# Side-chain changes in a nanobody against a Seven-in-absentia TRAF-like domain

A binder at this site must pack against exposed β-strands while satisfying backbone polar groups and the charged side chains around them. The target is a Seven-in-absentia protein TRAF-like domain-containing protein from Mesangiospermae, and the binder is a nanobody. Every structure, gain, loss and neutral result here is a computational estimate, not a measurement.

Target sequence: MVFNCFGRQFCLHFEAFQLGMAPSYMAFLRFMGDDNEAKKFSYSLEVGGNGRKLIWQGIPRSIRDGHRKVRDSQDGAGLIIQRSLALYFSGGYRQELKLRVTGRILKEE

Starting nanobody: QLQLVESGGGLVQAGGSMRLSCAASRNIDNFVTGWHRQAPGKQRELVAKIILGQTAYADSVKGRFTISRDNTKNTVYLQMNSLKVEDTAVYYCAANDFEEERRYWGQGTQVTVSS

Computed backbone of the complex, before any changes:
Amino acid sequence: MVFNCFGRQFCLHFEAFQLGMAPSYMAFLRFMGDDNEAKKFSYSLEVGGNGRKLIWQGIPRSIRDGHRKVRDSQDGAGLIIQRSLALYFSGGYRQELKLRVTGRILKEE
Amino acid sequence: QLQLVESGGGLVQAGGSMRLSCAASRNIDNFVTGWHRQAPGKQRELVAKIILGQTAYADSVKGRFTISRDNTKNTVYLQMNSLKVEDTAVYYCAANDFEEERRYWGQGTQVTVSS
Repeated sequence: MVFNCFGRQFCLHFEAFQLGMAPSYMAFLRFMGDDNEAKKFSYSLEVGGNGRKLIWQGIPRSIRDGHRKVRDSQDGAGLIIQRSLALYFSGGYRQELKLRVTGRILKEE
Repeated sequence: QLQLVESGGGLVQAGGSMRLSCAASRNIDNFVTGWHRQAPGKQRELVAKIILGQTAYADSVKGRFTISRDNTKNTVYLQMNSLKVEDTAVYYCAANDFEEERRYWGQGTQVTVSS
């Protein structure tokens, strides 16, 4: 999904991976520009349900970022949600995943 | 309302080190915090920022400066190593609140690097 904000384009990514033995998802923003421009922004993402929430904050990844793959990323690459927790936010015992992710973007100066 | 107070600035010889501190008047867990600087006749520029363990640095200070944050003390630090004359500036602490969409600034601390 692509957002226009501050005259620039951002893309919300939602990627599946294995964190050890646990199936997981990662949510993060990419920025349609170079790394030096990406540093001018910060963002937050929030996901929740059933009286609980997770919040993650970071710097959007430039589309030119040389990161290998999501599965090789360390903590701090994005909002990580284990699949079991994502199903809990979607209403507990459901087989179907329904997440509401909300966020904000800030520009430095 | 958030107050930021910088300390640690002063005079240092080129090649030296200096550590700046920024004490916040309340919890800063959900703030983007960082350091900006303004040299005489120049525009204020981002030096470093930190949020939930992610950091970003201006290219001119990468590898020489390190930002860190101690949330138990509500304090942001800037460790400056291998200082150069061009690092001479007033250094400002900044904090951005995602919920209020407000930016807070400290008063600034002078860093002067002599050759």

Numbering is sequential along each chain and follows no antibody scheme. Each mutant is made from, and compared with, the baseline, meaning the best design so far.

## K49W

In the binder's CDR2, K49 hydrogen-bonds to target S42 and the backbone of K39 and F41, lies against I59 and forms a salt bridge with E108. The tryptophan mutant scores below the baseline, and the model cannot place it reliably. A rigid, neutral indole probably cannot replace an ammonium group that serves several acceptors.

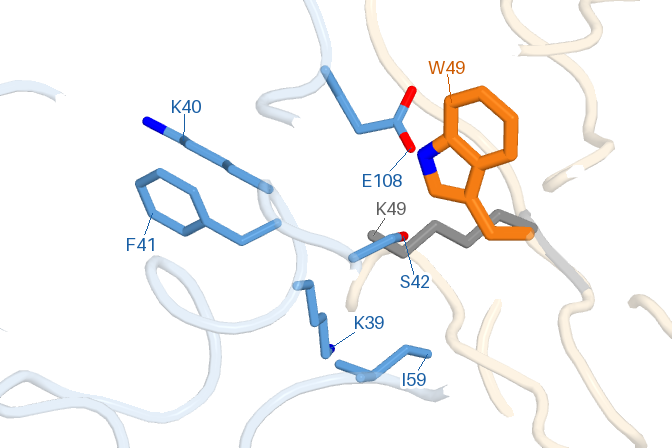
K49W overlaid on the baseline pose near target K39, F41, S42 and E108, with the old side chain gray, the new one orange and target residues blue. In every panel, a dashed line is a polar contact in that particular model; only those that persist from model to model count as bonds in the text.

## I51V

I51, also in CDR2, rests on target Q57 and G58. The predicted effect of valine is positive, and I51V enters the baseline. V51 touches the same residues, so the contacts do not explain the gain, though a smaller branched side chain may sit more easily against the strand.

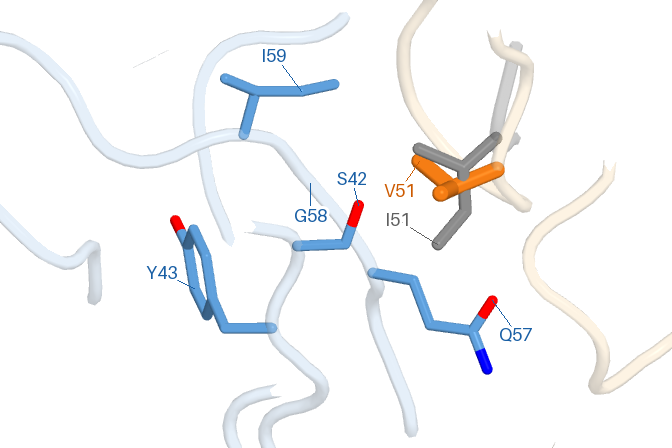
I51V beside target S42, Q57, G58 and I59.

## F98Y

F98 in CDR3 lies across target S42, Y43, S44, Q57 and L106, and its backbone hydrogen-bonds to R104. With tyrosine, the nanobody is predicted to bind far more weakly. No dependable pose emerges, perhaps because the added hydroxyl finds neither room nor a partner in this patch.

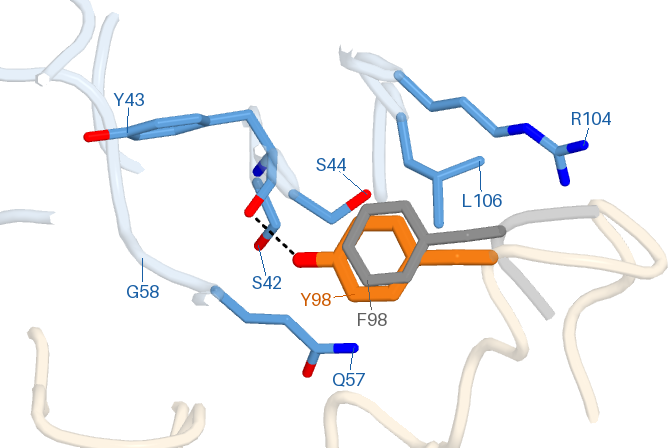
F98Y among target S42, Y43, S44, Q57 and L106.

## A56G/R103L

A56 in CDR2 touches target I59, while R103 in CDR3 lies against target E108 and pairs with its charge. The modelled interface deteriorates sharply, leaving the binding geometry uncertain. Glycine may loosen CDR2 and leucine may suit an acidic neighbour poorly, but their effects cannot be separated.

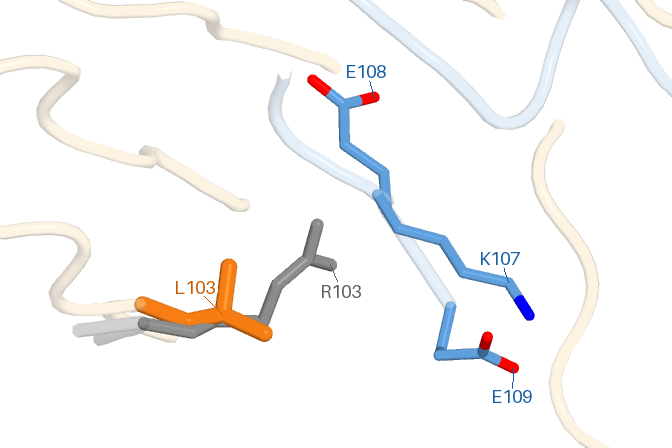
R103L near target K107, E108 and E109.

## D97W/F98L

Binder D97 only grazes target L106, whereas F98 covers the patch around target S42 and L106. This mutant is much less likely to bind, by the model, and has no convincing placement. Leucine may lack the flat surface needed to span the strands, although the bulky tryptophan could also be responsible.

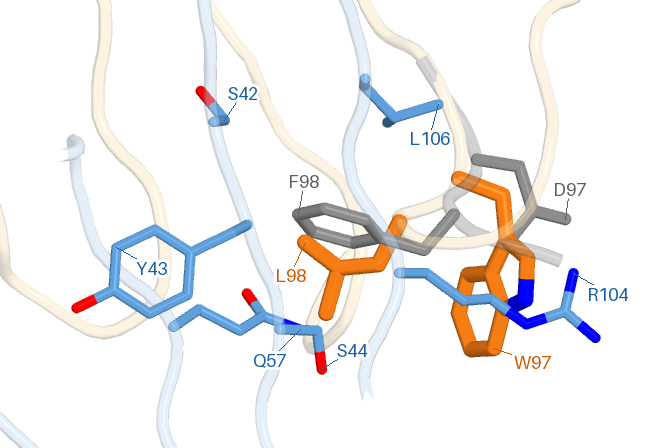
D97W/F98L overlaid on the baseline pose near target S42, S44, R104 and L106.

## V51L/A56V

Binder V51 meets target Q57 and G58, and A56 meets target I59. Enlarging both has a neutral predicted effect, so the baseline stands. L51 adds target S42, V56 adds target K39, and binder L52 reaches target I55. These gains may be offset as binder K49 and Q54 lose contact with target I59 and W56, respectively.

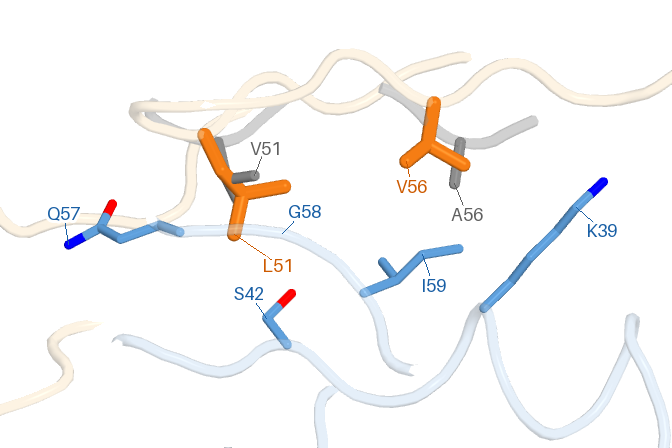
V51L/A56V with target K39, S42, Q57, G58 and I59.

## Y57F/R103S

Binder Y57 hydrogen-bonds through its backbone to target K39, and R103 pairs with target E108. The mutant scores about level with the baseline and is not retained. F57 keeps the backbone bond, which needs no hydroxyl, S103 makes no lasting contact, and binder L52 gains target I55. The R103 salt bridge thus appears dispensable, and its loss alone is unlikely to explain A56G/R103L.

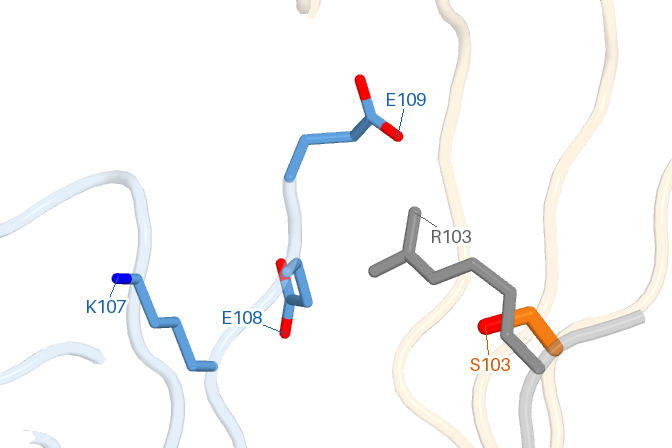
R103S near target K107, E108 and E109.

## V32I/G53S

V32 in CDR1 sits against target S42, and G53 in CDR2 shares a backbone-to-backbone hydrogen bond with target Q57. The predicted effect is strongly negative, with no reliable pose. Isoleucine could crowd the interface, or serine could disturb a turn that favors glycine.

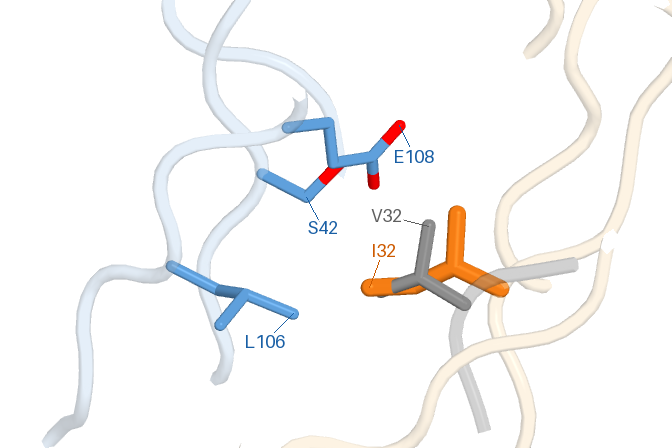
V32I beside target S42, L106 and E108.

## Q54H

Q54 in CDR2 contacts target W56, G58 and G76 and hydrogen-bonds to the backbone of I59 and G76. Histidine scores far below the baseline, and its contacts cannot be assigned with confidence. The ring probably cannot reproduce the reach and bonding geometry of glutamine's flexible side chain.

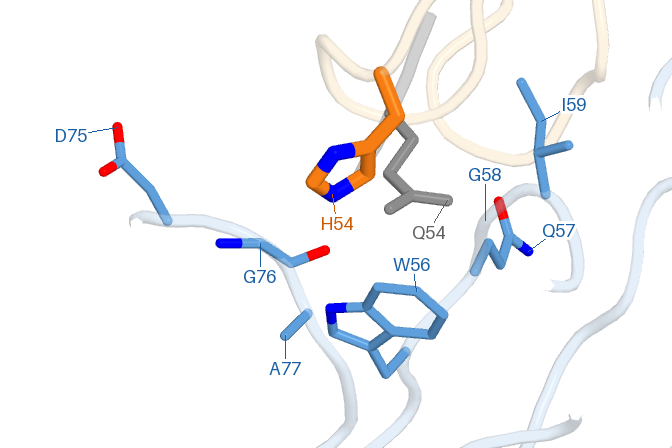
Q54H among target W56, G58, I59 and G76.

## K49N/D97I/F98L

Binder K49 supplies the polar network around target S42, D97 brushes target L106, and F98 spans the strands. The triple mutant is predicted to bind much more weakly and finds no trustworthy pose. Asparagine is probably too short for lysine's network, and F98L again removes the ring, but no single change is isolated.

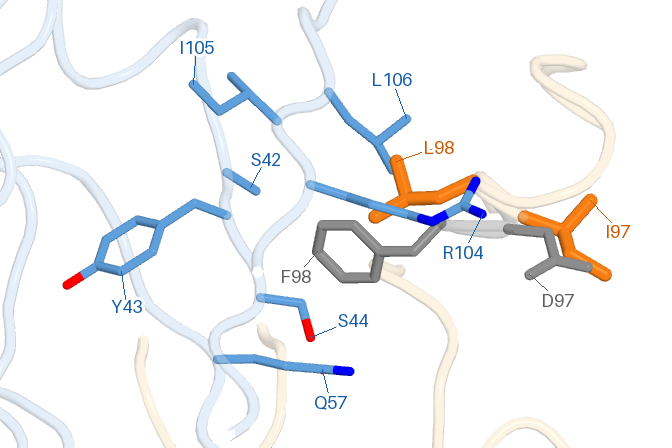
D97I/F98L overlaid on the baseline pose near target S42, S44, R104 and L106.

## G53S/E99S

Binder G53 and E99 make backbone hydrogen bonds to target Q57 and R104, respectively. With serine at both, the predicted effect is negligible and the baseline is kept. S53 has no persistent contact and S99 only skims R104, so neither bond seems essential. Tolerance of G53S here points to V32I as the likelier cause of the V32I/G53S result.

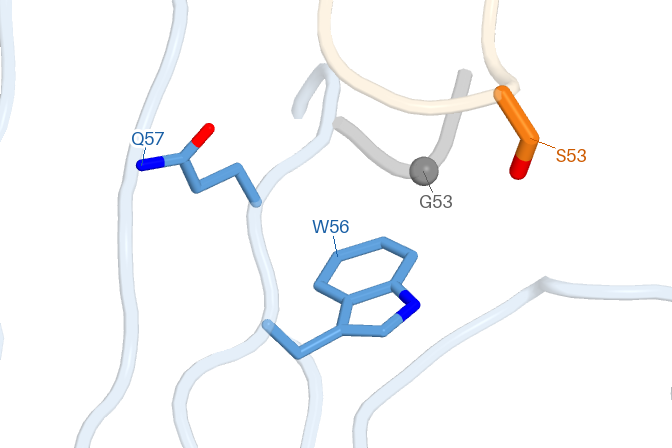
G53S beside target W56 and Q57.

## D29A/N96Y

D29 in CDR1 has only marginal contact with target Q57, as does N96 in CDR3 with target L106 and K107. The modelled interface improves, and both changes are carried forward. A29 makes no stable contact, while Y96 settles on L106.

Elsewhere, binder N30 gains a backbone hydrogen bond to target Q57, and binder V32 and L46 reach target L106 and E108, respectively. Binder E101 and R103 lose their packing against that same pair. Better coverage of the hydrophobic L106 is a plausible reason for the gain, though D29A may contribute.

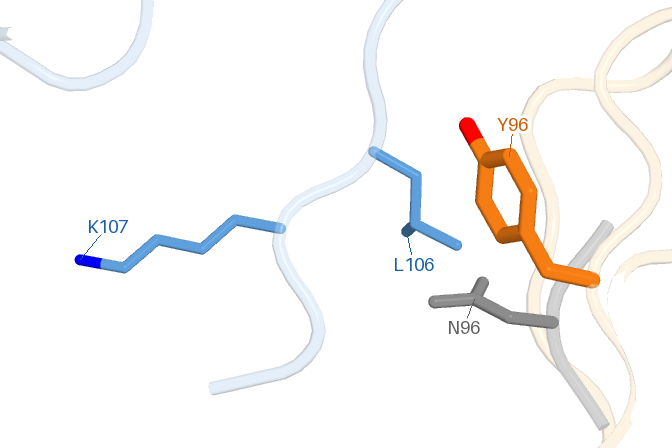
N96Y beside target L106 and K107.

## A56L/R103L

Binder A56 now only brushes target K39 and I59, and R103 retains its salt bridge to target E108. By the model, the double leucine mutant is far less likely to bind, and its placement is unresolved. Both mutants containing R103L fare badly although serine is tolerated, which may implicate leucine itself. However, both also alter position 56, where leucine could be too large.

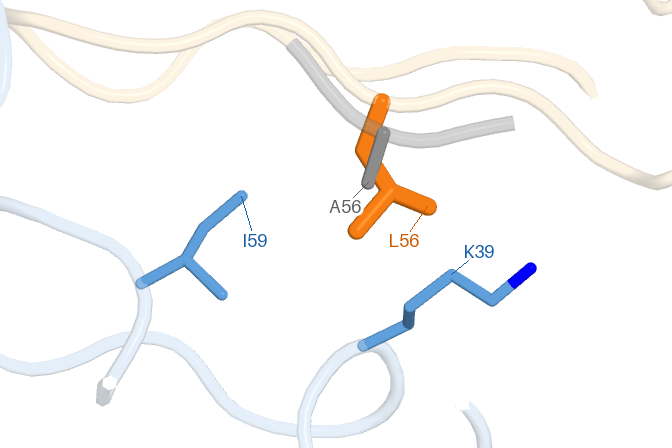
A56L near target K39 and I59.

## Q54F/Y96I

Binder Q54 lies on target G58 and I59 and bonds to the I59 backbone, while Y96 covers target L106. The modelled interface deteriorates severely, and no credible pose remains. Phenylalanine cannot make the hydrogen bond, an explanation consistent with Q54H, but losing the ring at 96 may also matter.

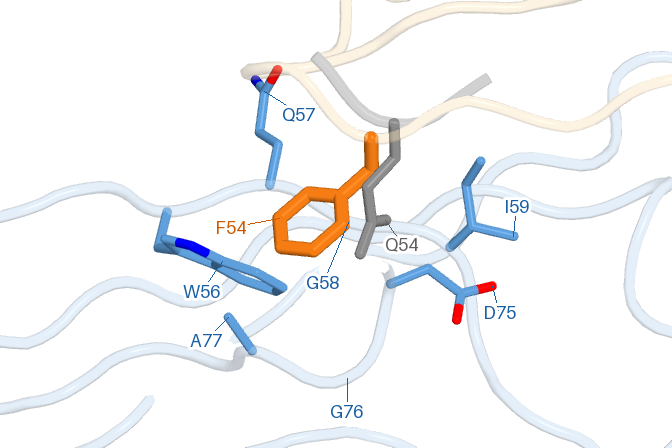
Q54F among target W56, G58, I59 and G76.

## N30R

N30 in CDR1 hydrogen-bonds through its backbone to target Q57. Arginine leaves predicted binding essentially unchanged and is not adopted. R30 keeps the bond and adds nothing, as expected for a contact made by the main chain.

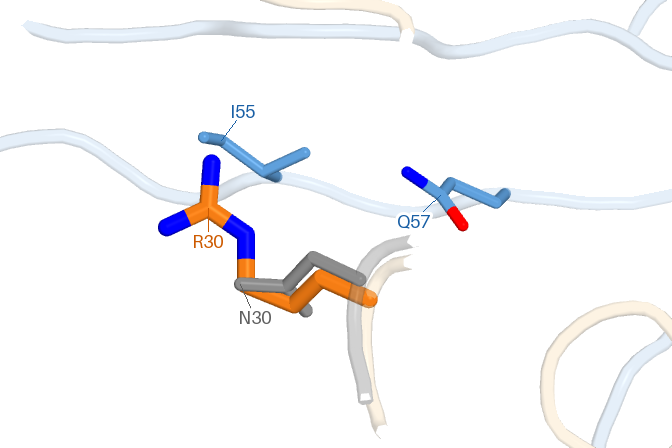
N30R near target I55 and Q57.

## N30L/L52G/E99D

Binder N30 bonds to target Q57, L52 leans on target W56, and E99 pairs with target K53 while lying near the like-charged E46. The mutant is predicted to bind more tightly and becomes the baseline.

L30 keeps the backbone bond and adds packing on target I55. G52 gives up W56 and only grazes Q57, while binder V51 gains target S42. D99 forms a salt bridge with target R104 instead of K53. Added hydrophobic contact and less repulsion from E46 could both help, but the credit cannot be divided.

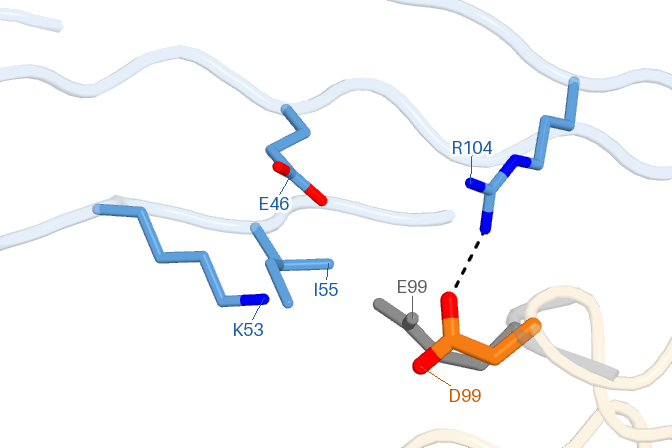
E99D among target E46, K53, I55 and R104.

## Q54D/D99E

Binder Q54 contacts target W56 and G58 and bonds to the backbone of I59 and G76, while D99 pairs with target R104. The mutant scores close to the baseline, which stays in place. D54 touches G58 and I59 and keeps the I59 hydrogen bond, and E99 returns to target K53 and E46. Position 54 therefore seems to accept a small polar substitute more readily than a ring.

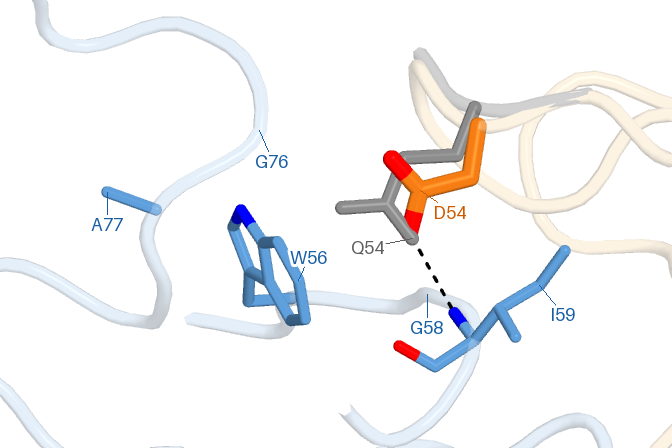
Q54D among target W56, G58, I59 and G76.

## L30N/G53V/D99E

Binder L30 rests on target I55, G53 lightly touches target Q57, and D99 pairs with target R104. The predicted effect is neutral, and none of the changes is kept. N30 loses I55 but holds its backbone bond, V53 skims target D75 and G76, and E99 just reaches target K53. Reverting positions 30 and 99 at little cost suggests that L52G contributes to the earlier gain, or that V53 compensates here.

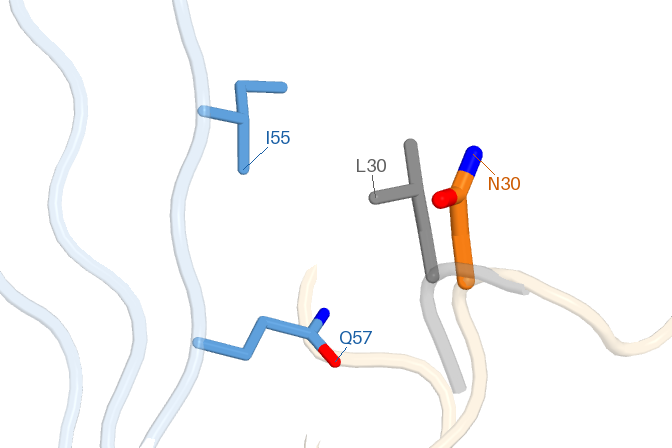
L30N near target I55 and Q57.

## F31S

F31 in CDR1 makes only glancing contact with target Q57. The serine mutant is about as likely to bind, by the model, and the baseline is unchanged. S31 touches Q57 just as lightly, suggesting that this ring contributes little to the interface.

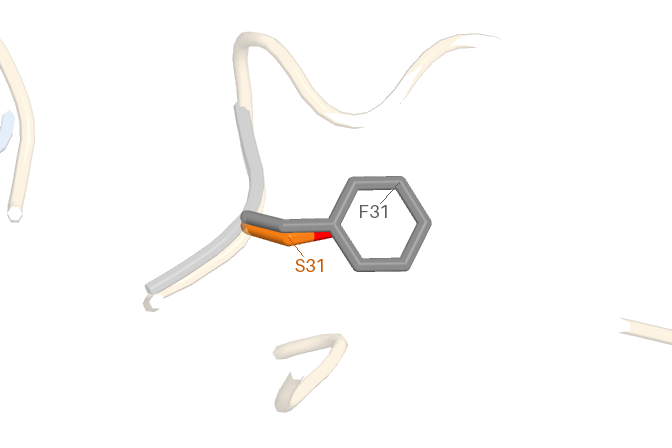
F31S, with no target residue close enough to be drawn.

## The best design and what the predictions favor

The best design carries D29A/N30L/I51V/L52G/N96Y/E99D. It scores far above the starting nanobody, and its interface is predicted with moderate confidence.

Final nanobody: QLQLVESGGGLVQAGGSMRLSCAASRNIALFVTGWHRQAPGKQRELVAKIVGGQTAYADSVKGRFTISRDNTKNTVYLQMNSLKVEDTAVYYCAAYDFDEERRYWGQGTQVTVSS

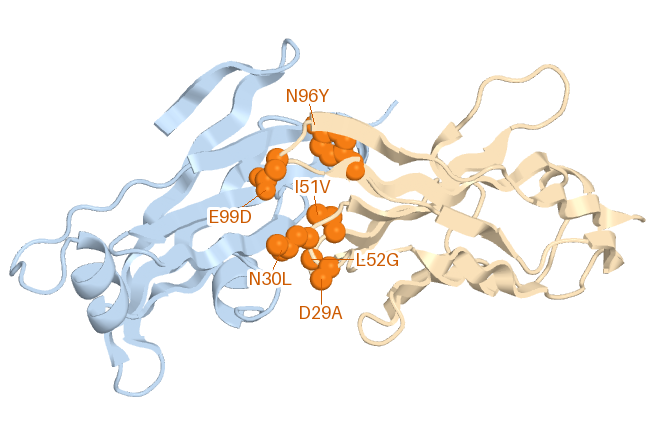
The final complex, with the target pale blue, the binder pale orange and side chains that differ from the start as orange spheres.

Single changes point to binder K49, Q54 and F98 as the core of the interface. The predictions favor lysine at 49 for target S42 and the nearby backbone, a non-aromatic hydrogen-bonding side chain at 54 for the target I59 backbone, and phenylalanine at 98 across the strands. Around this core they favor valine over isoleucine at 51 and, less certainly, at 32.

Tyrosine at 96 over target L106, leucine at 30 against target I55, glycine at 52 and aspartate at 99 beside target R104 are supported only in combinations. Binder positions 30, 31, 53 and 99 tolerate variation, and the salt bridge from R103 appears optional. The predictions disfavor tryptophan at 49, rings at 54, even an added hydroxyl at 98, and leucine at 103 paired with glycine or leucine at 56.